An arginine gives this site its character: it sits on a target helix with acidic residues close by, so a binder has to deal with both charges at once. Around it lie greasy patches and a loop with exposed polar groups. The target is an AbiEii/AbiGii-family nucleotidyl transferase toxin protein from Actinomycetota, and this is the sequence used:
Target: MLLDSYANAAADRRSKQNMLRFHRIWIGDPMETLRTEMAPALLKSNCDWATTGAGASLLMVPYLTEVTRIDLYVDAELMSNPTRLSSLLGARIVEHGQVIEVRELPTVMSVNGPVVEGIQVALPIRVYADLLAAGGRWAEAAQHLREDLGDRTQA

The binder is a small protein of 80 residues, and its two long helices supply the contacts.
Starting binder: MKEFIKKLFDLIVHFFEDFEFIIRLFIKDIREAIKSGDSSEEIREEFREMFRFYLFMIRELFIAFIKDLIKIIRRHRRRQ

In silico complex, binder last:
């Protein structure tokens, strides 16, 4: 199955990336917190960043009903400064139980997709790959993204 | 100037890397669709959906390239 082979390769890449883990309590919806608090703070930082994963997928195609974790790419400057990230995200660093995962941007261009509601989305092919790599419900979200974009991009 | 040329080179290299990635996924999907053994009408519909999906992905790659090119140019002019 294409998804199985692709998911394995993407999962290997994600497991080798440096990752910072954060926890915070949402007041309401994680996507609302991202839109109104974290994205504006990240924008004001003048550092490159983008969201990926389920949140990014929901921004591109509204078919997910629940987003429980926010996944971000940030540039190397922010990755090297976890205290600044903690302040920008309104969250604390944890070893487990995280609801925010932050990874270093692999390239400047390859993760700069559309901006939706003031939120920078990673390059859509990278969002697709990240969903497949996570497996489970995220792999199902990847299939929905594929089907919906395959139907909607006819112009 | 040296920094500008390096950033431009990196942008171009990364563009082709992402383009190659998209093409590899597309080819892999074509091979799986052919192996499925579905009827010719189901295969045609599946190819049409694949073309739309990957066309969207390529379009977004070009848009991202343009956005980053403009950013690099603006940063260079600011430092002049």
């Amino acid at each position: 199955m294409l998804l199985d082979s692709y998911a394995n390769a993407a999962a290997d890449r994600r497991s080798k990336q440096n990752m910072l883990r954060f926890h915070r309590i949402w007041i309401g919806d994680p996507m609302e917190t991202l839109r109104t608090e974290m994205a504006p703070a990240l924008l004001k930082s003048n550092c490159d960043w983008a969201t990926t994963g389920a949140g990014a997928s929901l921004l591109m195609v509204p078919y997910l009903t629940e987003v429980t974790r926010i996944d971000l790419y940030v540039d190397a400057e922010l990755m090297s400064n976890p205290t600044r990230l903690s302040s920008l995200l309104g969250a604390r660093i944890v070893e487990h139980g995280q609801v925010i995962e932050v990874r270093e941007l692999p390239t400047v261009m390859s993760v700069n997709g559309p901006v939706v509601e003031g939120i920078q989305v990673a390059l859509p092919i990278r969002v697709y790959a990240d969903l497949l790599a996570a497996g489970g419900r995220w792999a199902e979200a990847a299939q929905h993204l594929r089907e919906d974009l395959g139907d909607r991009t006819q112009a | 100037m040296k920094e500008f040329i390096k950033k431009l080179f990196d942008l171009i290299v990364h563009f082709f890397e992402d383009f190659e990635f998209i093409i590899r996924l597309f080819i892999k999907d074509i091979r799986e669709a052919i192996k499925s053994g579905d009827s010719s009408e189901e295969i045609r519909e599946e190819f049409r959906e694949m073309f739309r999906f990957y066309l969207f992905m390529i379009r977004e790659l070009f848009i991202a390239f343009i956005k980053d090119l403009i950013k690099i140019i603006r940063r260079h002019r600011r430092r002049q």

That arginine is the target's Arg146, with Glu147 and Asp151 as its acidic neighbours. Further along are Ile125, Tyr128, Ala129 and Leu149, and then the stretch from Pro106 to Asn112, which includes Met109. In the starting design, the binder's Asp29 paired with Arg146, its Asp18 paired with Arg126, and its Phe53 lay across Tyr128, Arg146 and Leu149. Everything here, structures and outcomes alike, was computed rather than measured, so experiments could tell a different story about binding.

The first variant was E49S, on the binder's second helix. Glu49 had sat near the target's Asp151, negative beside negative. The substitution was predicted to be helpful, and it was carried forward. Ser49 was modelled hydrogen bonding to Arg146 and Asp151 and resting against Gly150. The likely reason is that a small, neutral, polar side chain removed the repulsion.

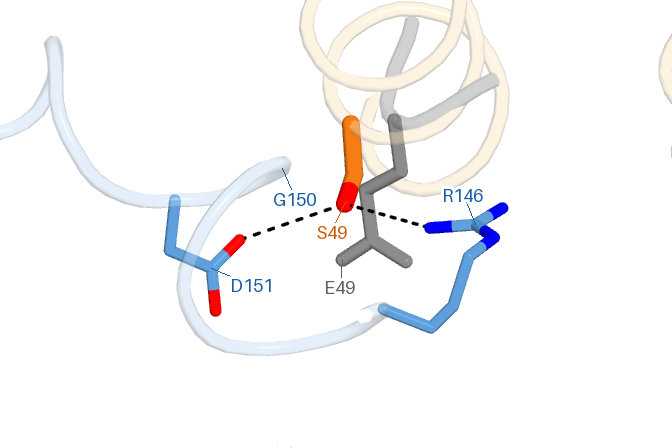
E49S in close-up, with the old side chain in gray, the new one in orange and the target's Arg146, Gly150 and Asp151 in blue. Throughout, dashed lines are the polar contacts of just the one model drawn; a bond that most other predictions lack is treated as absent in the text.

Next came I22F/F56M, one substitution on each helix. Ile22 had packed against the target's Ile125, and Phe56 against Pro124 and Leu149. Together they were predicted to be strongly harmful, and the E49S design stayed in place. The model no longer placed this binder with confidence, so there are no new contacts to interpret, and the pair cannot be separated.

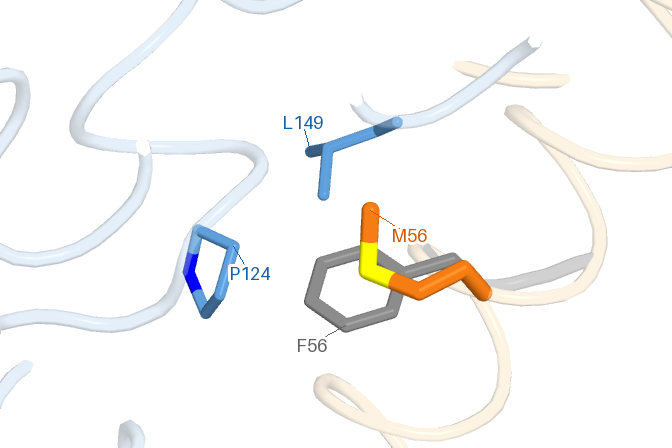
F56M laid onto the earlier design's pose, beside the target's Pro124 and Leu149.

The variant R24K/F53M followed. Arg24 had no lasting contact with the target, while Phe53 covered Tyr128, Arg146 and Leu149. This, too, was predicted to be strongly harmful, and it was dropped. Again no reliable pose emerged. Since Arg24 had little to lose, the missing aromatic ring at 53 is the likelier cause, though the two were never tested apart.

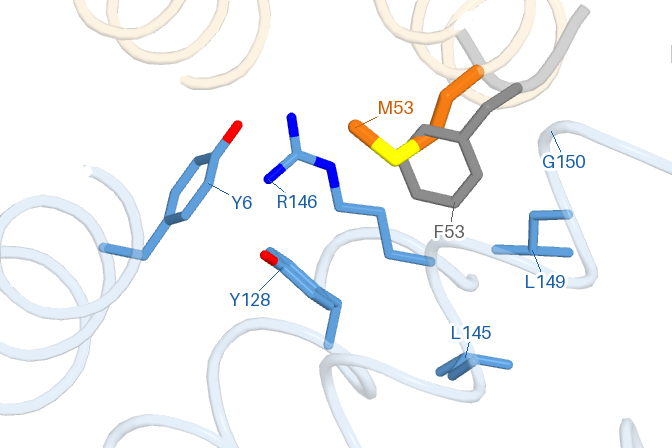
F53M near the target's Tyr6, Tyr128, Leu145, Arg146, Leu149 and Gly150.

M50R was a single substitution on the second helix, where Met50 had only grazed the target's Arg146. It was predicted to be harmful, so the best design so far did not change. Arg50 now sat near Arg146, positive facing positive, and the neighbouring Ser49 lost its hydrogen bond to that same residue. Repulsion between like charges is the natural inference.

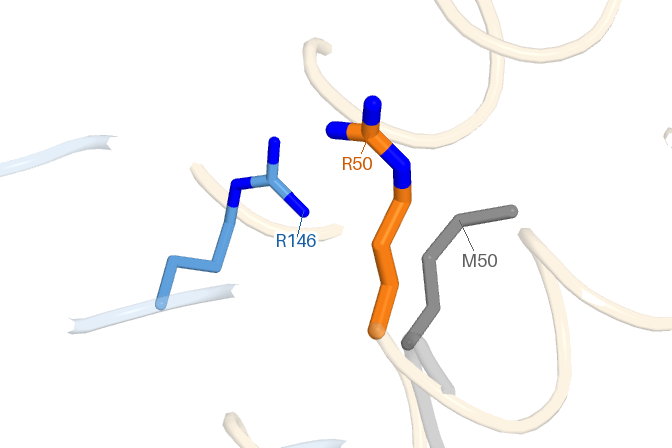
M50R facing the target's Arg146.

I22S/E60M/K71R changed three places. Ile22 had packed on Ile125, Glu60 had leaned on Pro124, and Lys71 had formed a salt bridge with the target's Asp48. The set was predicted to be strongly harmful and went no further. Arg71 kept the salt bridge, so it is an unlikely culprit. Ser22 only brushed Ile125, and Met60 made slight contact with Asn112 and Leu123. Losing a greasy side chain at 22 may have hurt, but the trial doesn't isolate it.

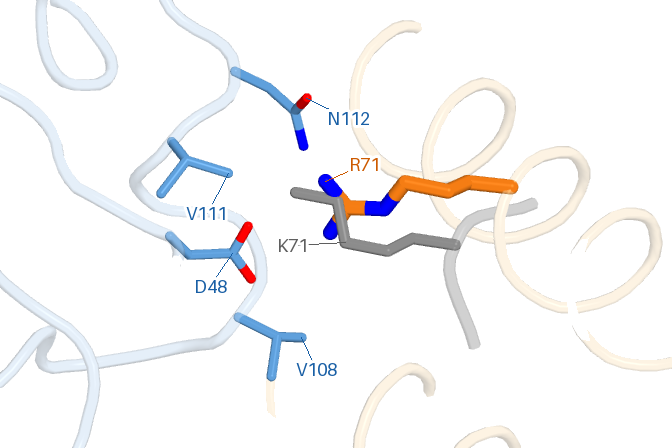
K71R with the target's Asp48, Val108, Val111 and Asn112.

With F21L/F56K, two phenylalanines were replaced. Phe21 had packed on Tyr6, Ile125 and Ala129, and Phe56 on Pro124 and Leu149. As a pair, these substitutions were predicted to be helpful, and both were kept. The contacts don't readily explain it: Leu21 held on to Ala129 alone, Lys56 just met Leu149, and Ser49 lost its contacts with Arg146 and Gly150. Elsewhere, the binder's Asp18 gained a hydrogen bond to Thr107, which may have helped.

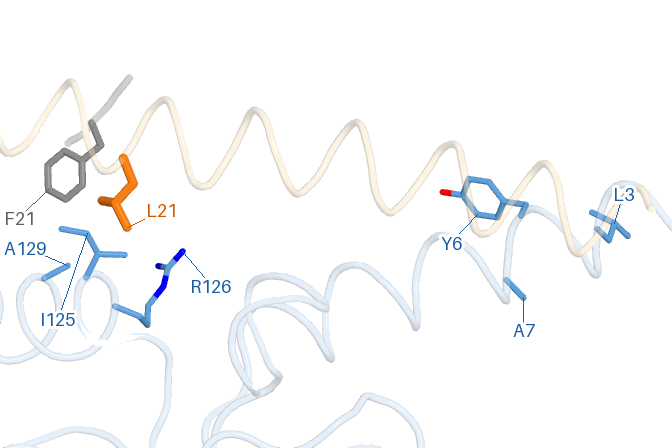
F21L against the target's Leu3, Tyr6, Ala7, Ile125, Arg126 and Ala129.

L11M/F15L/E17V worked along the first helix. Leu11 and Phe15 had both packed on the target's Met109, while Glu17 lightly met Pro106 and Thr107. Overall it was predicted to be harmless, with no real gain, so the three were not adopted. Met11 and Leu15 held Met109 more loosely, and Val17 packed on Thr107. One plausible reading is that these small shifts offset each other.

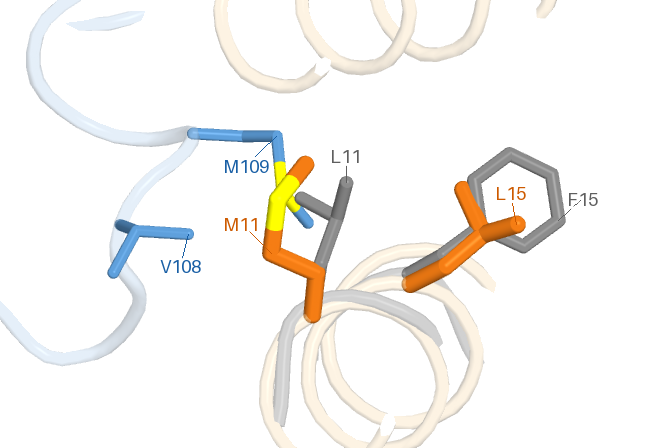
L11M and F15L beside the target's Val108 and Met109.

Then came H14S/K28R/M50I. His14 had packed on Thr107 and Val108 and hydrogen bonded to the backbone of Val108; Lys28 had no steady partner; Met50 touched Arg146 lightly. The combination was predicted to be helpful, and all three substitutions joined the best design so far. Ser14 hydrogen bonded to Thr107 and to the backbone of Met109, Arg28 packed on Leu132, and Ile50 still only skimmed Arg146. The new contacts at 14 and 28 are reasonable contributors, but credit belongs to the set.

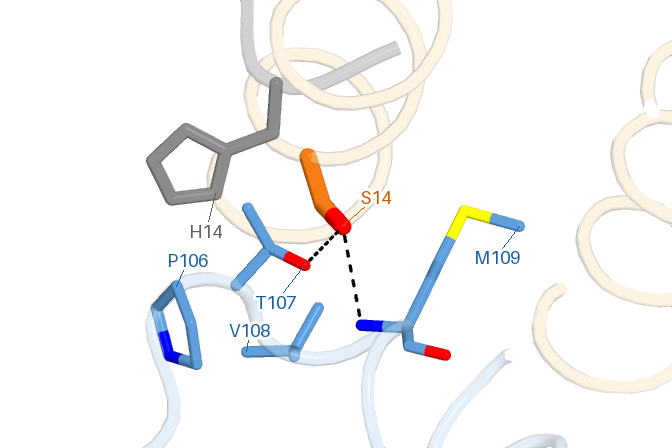
H14S by the target's Pro106, Thr107, Val108 and Met109.

S14M/D29Q/S49R revisited two positions already changed. Ser14 had the hydrogen bonds just described, Asp29 held Tyr128 by a hydrogen bond and Arg146 by a salt bridge, and Ser49 lightly touched Arg146 and Glu147. The outcome was predicted to be strongly harmful, and none was retained. Met14 packed on Pro106, Thr107 and Val108 but made no hydrogen bonds. Gln29 still hydrogen bonded to Tyr128 and Arg146, yet it carries no charge to balance the arginine. Arg49 found no stable contact. Lost polar and charged pairing is a fair inference, shared among the three.

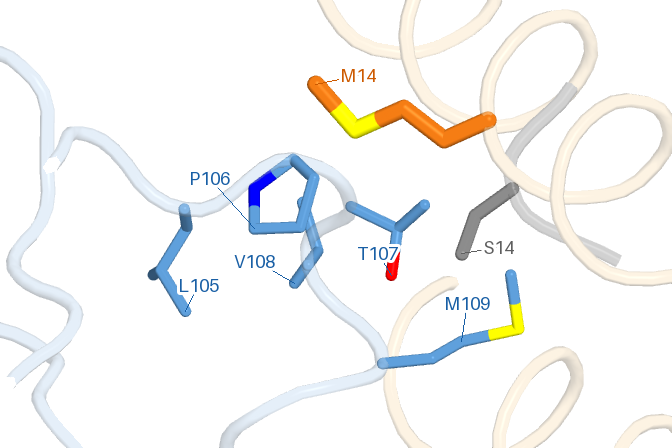
S14M near the target's Leu105, Pro106, Thr107, Val108 and Met109.

R52M stood alone. Arg52, on the second helix, had packed on Gly150 and formed a salt bridge with Asp151. Removing that charge was predicted to be harmless, neither better nor worse to any real degree, and Arg52 stayed. Met52 still packed on Gly150, while the binder's Arg48 took up a salt bridge with Asp151. That replacement charge probably explains the tolerance.

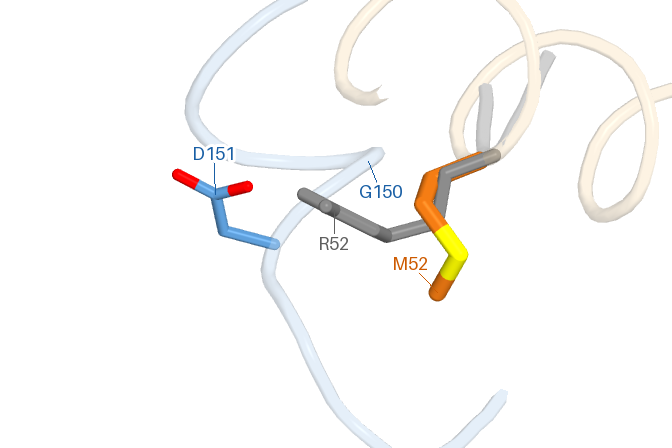
R52M beside the target's Gly150 and Asp151.

E17D/E60Q tested two acidic residues. Glu17 had packed on Thr107, and Glu60 had lightly met Pro124. The pair was predicted to be harmless but no improvement, and it was set aside. Asp17 touched Thr107 and Arg126 only lightly, whereas Gln60 packed on Leu123 and Pro124. A little lost at one end and gained at the other would fit.

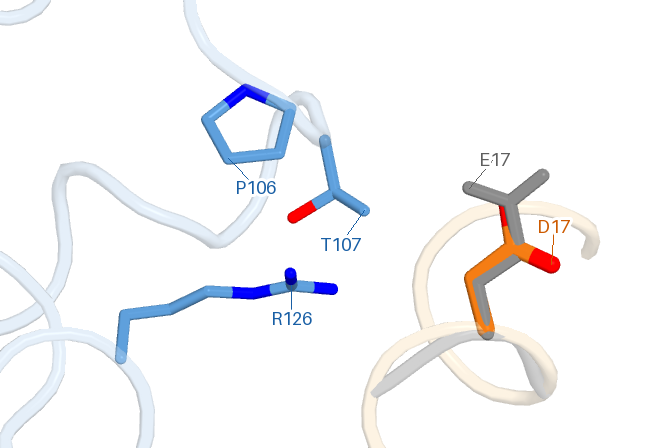
E17D with the target's Pro106, Thr107 and Arg126.

D18S/F53L/L61F reached three established contacts. Asp18 had paired with Arg126 and hydrogen bonded to Thr107; Phe53 now spanned Ile125, Tyr128, Arg146, Leu149 and Gly150; Leu61 packed on Met109. Together they were predicted to be strongly harmful, and the previous design stood. Ser18 and Phe61 had no steady contact, and Leu53 kept only Arg146 and Leu149. Losing a charge pair and aromatic coverage together is a likely explanation, with the shares unknown.

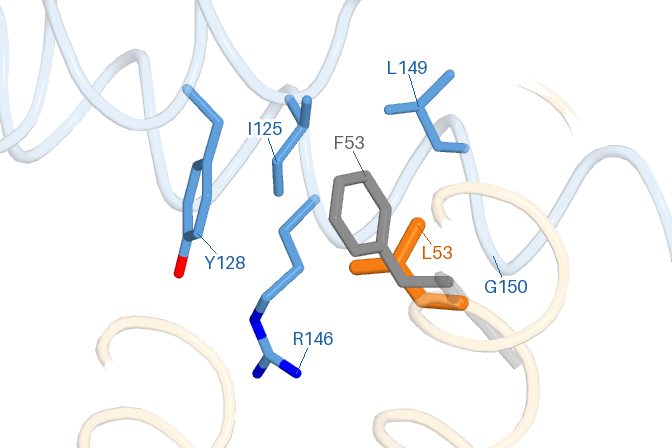
F53L among the target's Ile125, Tyr128, Arg146, Leu149 and Gly150.

K35R/D38E lay away from the interface, at the end of the first helix and in the loop after it. Neither original residue had a steady target contact. The variant was predicted to be harmless, without benefit, and wasn't carried on. The new residues made no steady contact either, and both substitutions preserved charge, so little change is unsurprising.

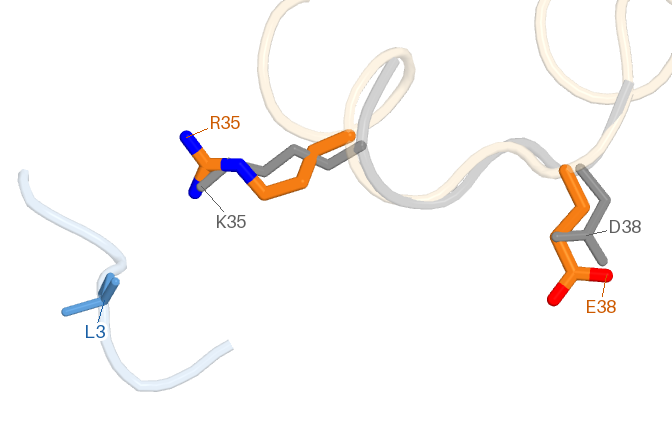
K35R and D38E, with the target's Leu3 as the nearest residue drawn.

E17A/I50V/F65L trimmed three side chains. Glu17 had packed on Thr107, Ile50 had skimmed Arg146, and Phe65 had packed on Met109. Once more the prediction was harmless, with no meaningful gain, and the originals remained. Ala17 barely met Thr107 and Arg126, Val50 behaved much like Ile50, and Leu65 still packed on Met109. Keeping a greasy contact at 65 probably helped the set to be tolerated.

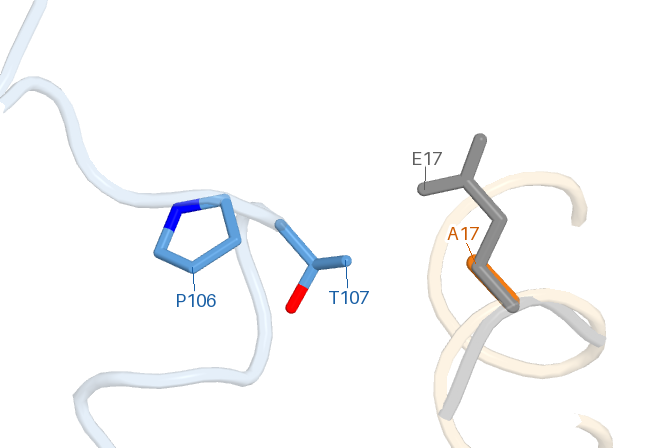
E17A beside the target's Pro106 and Thr107.

E32M/S49A/F53E came next. Glu32 had no steady target contact, Ser49 lightly touched Arg146 and Glu147, and Phe53 had its broad contact around Tyr128 and Leu149. This was predicted to be strongly harmful and was not kept. No dependable pose remained to examine. Swapping a greasy ring for a charged side chain at 53 is the leading suspect, but not an isolated one.

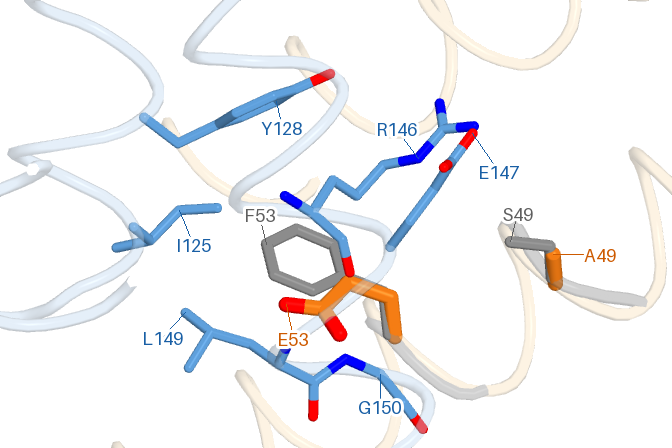
F53E and S49A laid onto the earlier design's pose, with the target's Ile125, Tyr128, Arg146, Glu147, Leu149 and Gly150.

L11M/E60Y/A64N involved both helices. Leu11 had packed on Met109, Glu60 had lightly met Pro124, and Ala64 had rested on Asn112. The result was predicted to be harmless, about level with the best design so far, which was left unchanged. Met11 packed on Val108 and Met109, Asn64 stayed on Asn112, and Tyr60 packed on Asn112, Leu123 and Pro124 while hydrogen bonding to Asn112's backbone. Meanwhile Arg52 lost its packing on Gly150 and Lys56 its hydrogen bond to Leu149's backbone, which may have cancelled the gains.

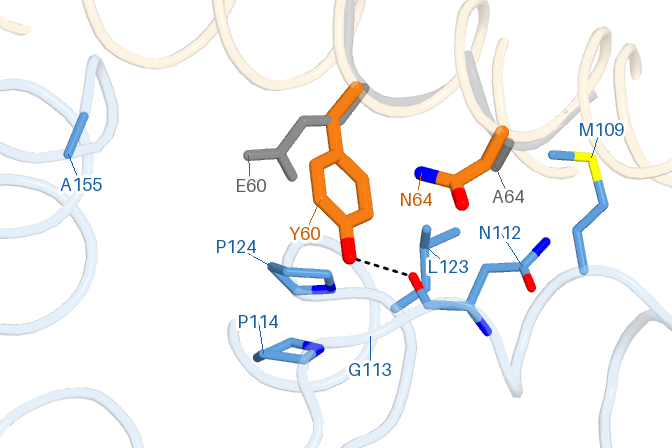
E60Y and A64N around the target's Met109, Asn112, Gly113, Pro114, Leu123, Pro124 and Ala155.

The best design overall was therefore the one completed by H14S/K28R/M50I, which also carries E49S and F21L/F56K. Relative to the start, it was predicted to be strongly helpful.
Final binder: MKEFIKKLFDLIVSFFEDFELIIRLFIRDIREAIKSGDSSEEIREEFRSIFRFYLKMIRELFIAFIKDLIKIIRRHRRRQ

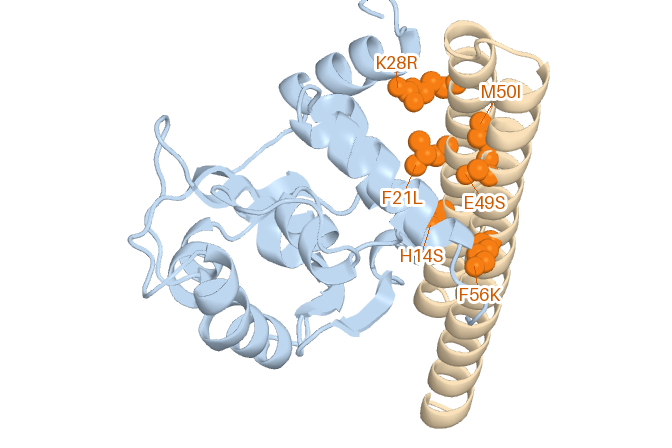
The whole final complex, target in pale blue and binder in pale orange, with the side chains that differ from the start shown as orange spheres.

So what do the predictions favor against this target? At binder position 53, keep the phenylalanine: methionine, leucine and glutamate all appeared in strongly harmful variants, though always with company. At 29 and 18, keep the aspartates, which face Arg146 and Arg126; variants that removed them fared badly, again in combination. At 22, a greasy, medium-sized isoleucine is the safer choice, since phenylalanine and serine both featured in failures.

Near Arg146, avoid adding positive charge at 50, the clearest single warning here. Near Asp151, avoid negative charge at 49, where serine was the clearest single gain. At 14, small and polar serine suits the Thr107 and Met109 edge, with the caution that its changes were never tested alone. Leucine at 21 and lysine at 56 are favored only as a pair.

Elsewhere there is room. Position 11 accepted methionine, 17 accepted several side chains, and 60 accepted glutamine or tyrosine, all without real gain. Arg52 could be replaced while Arg48 was able to cover Asp151. In short, this target wants an aromatic anchor, well-placed acids for its arginines, and greasy side chains toward Ile125 and Met109.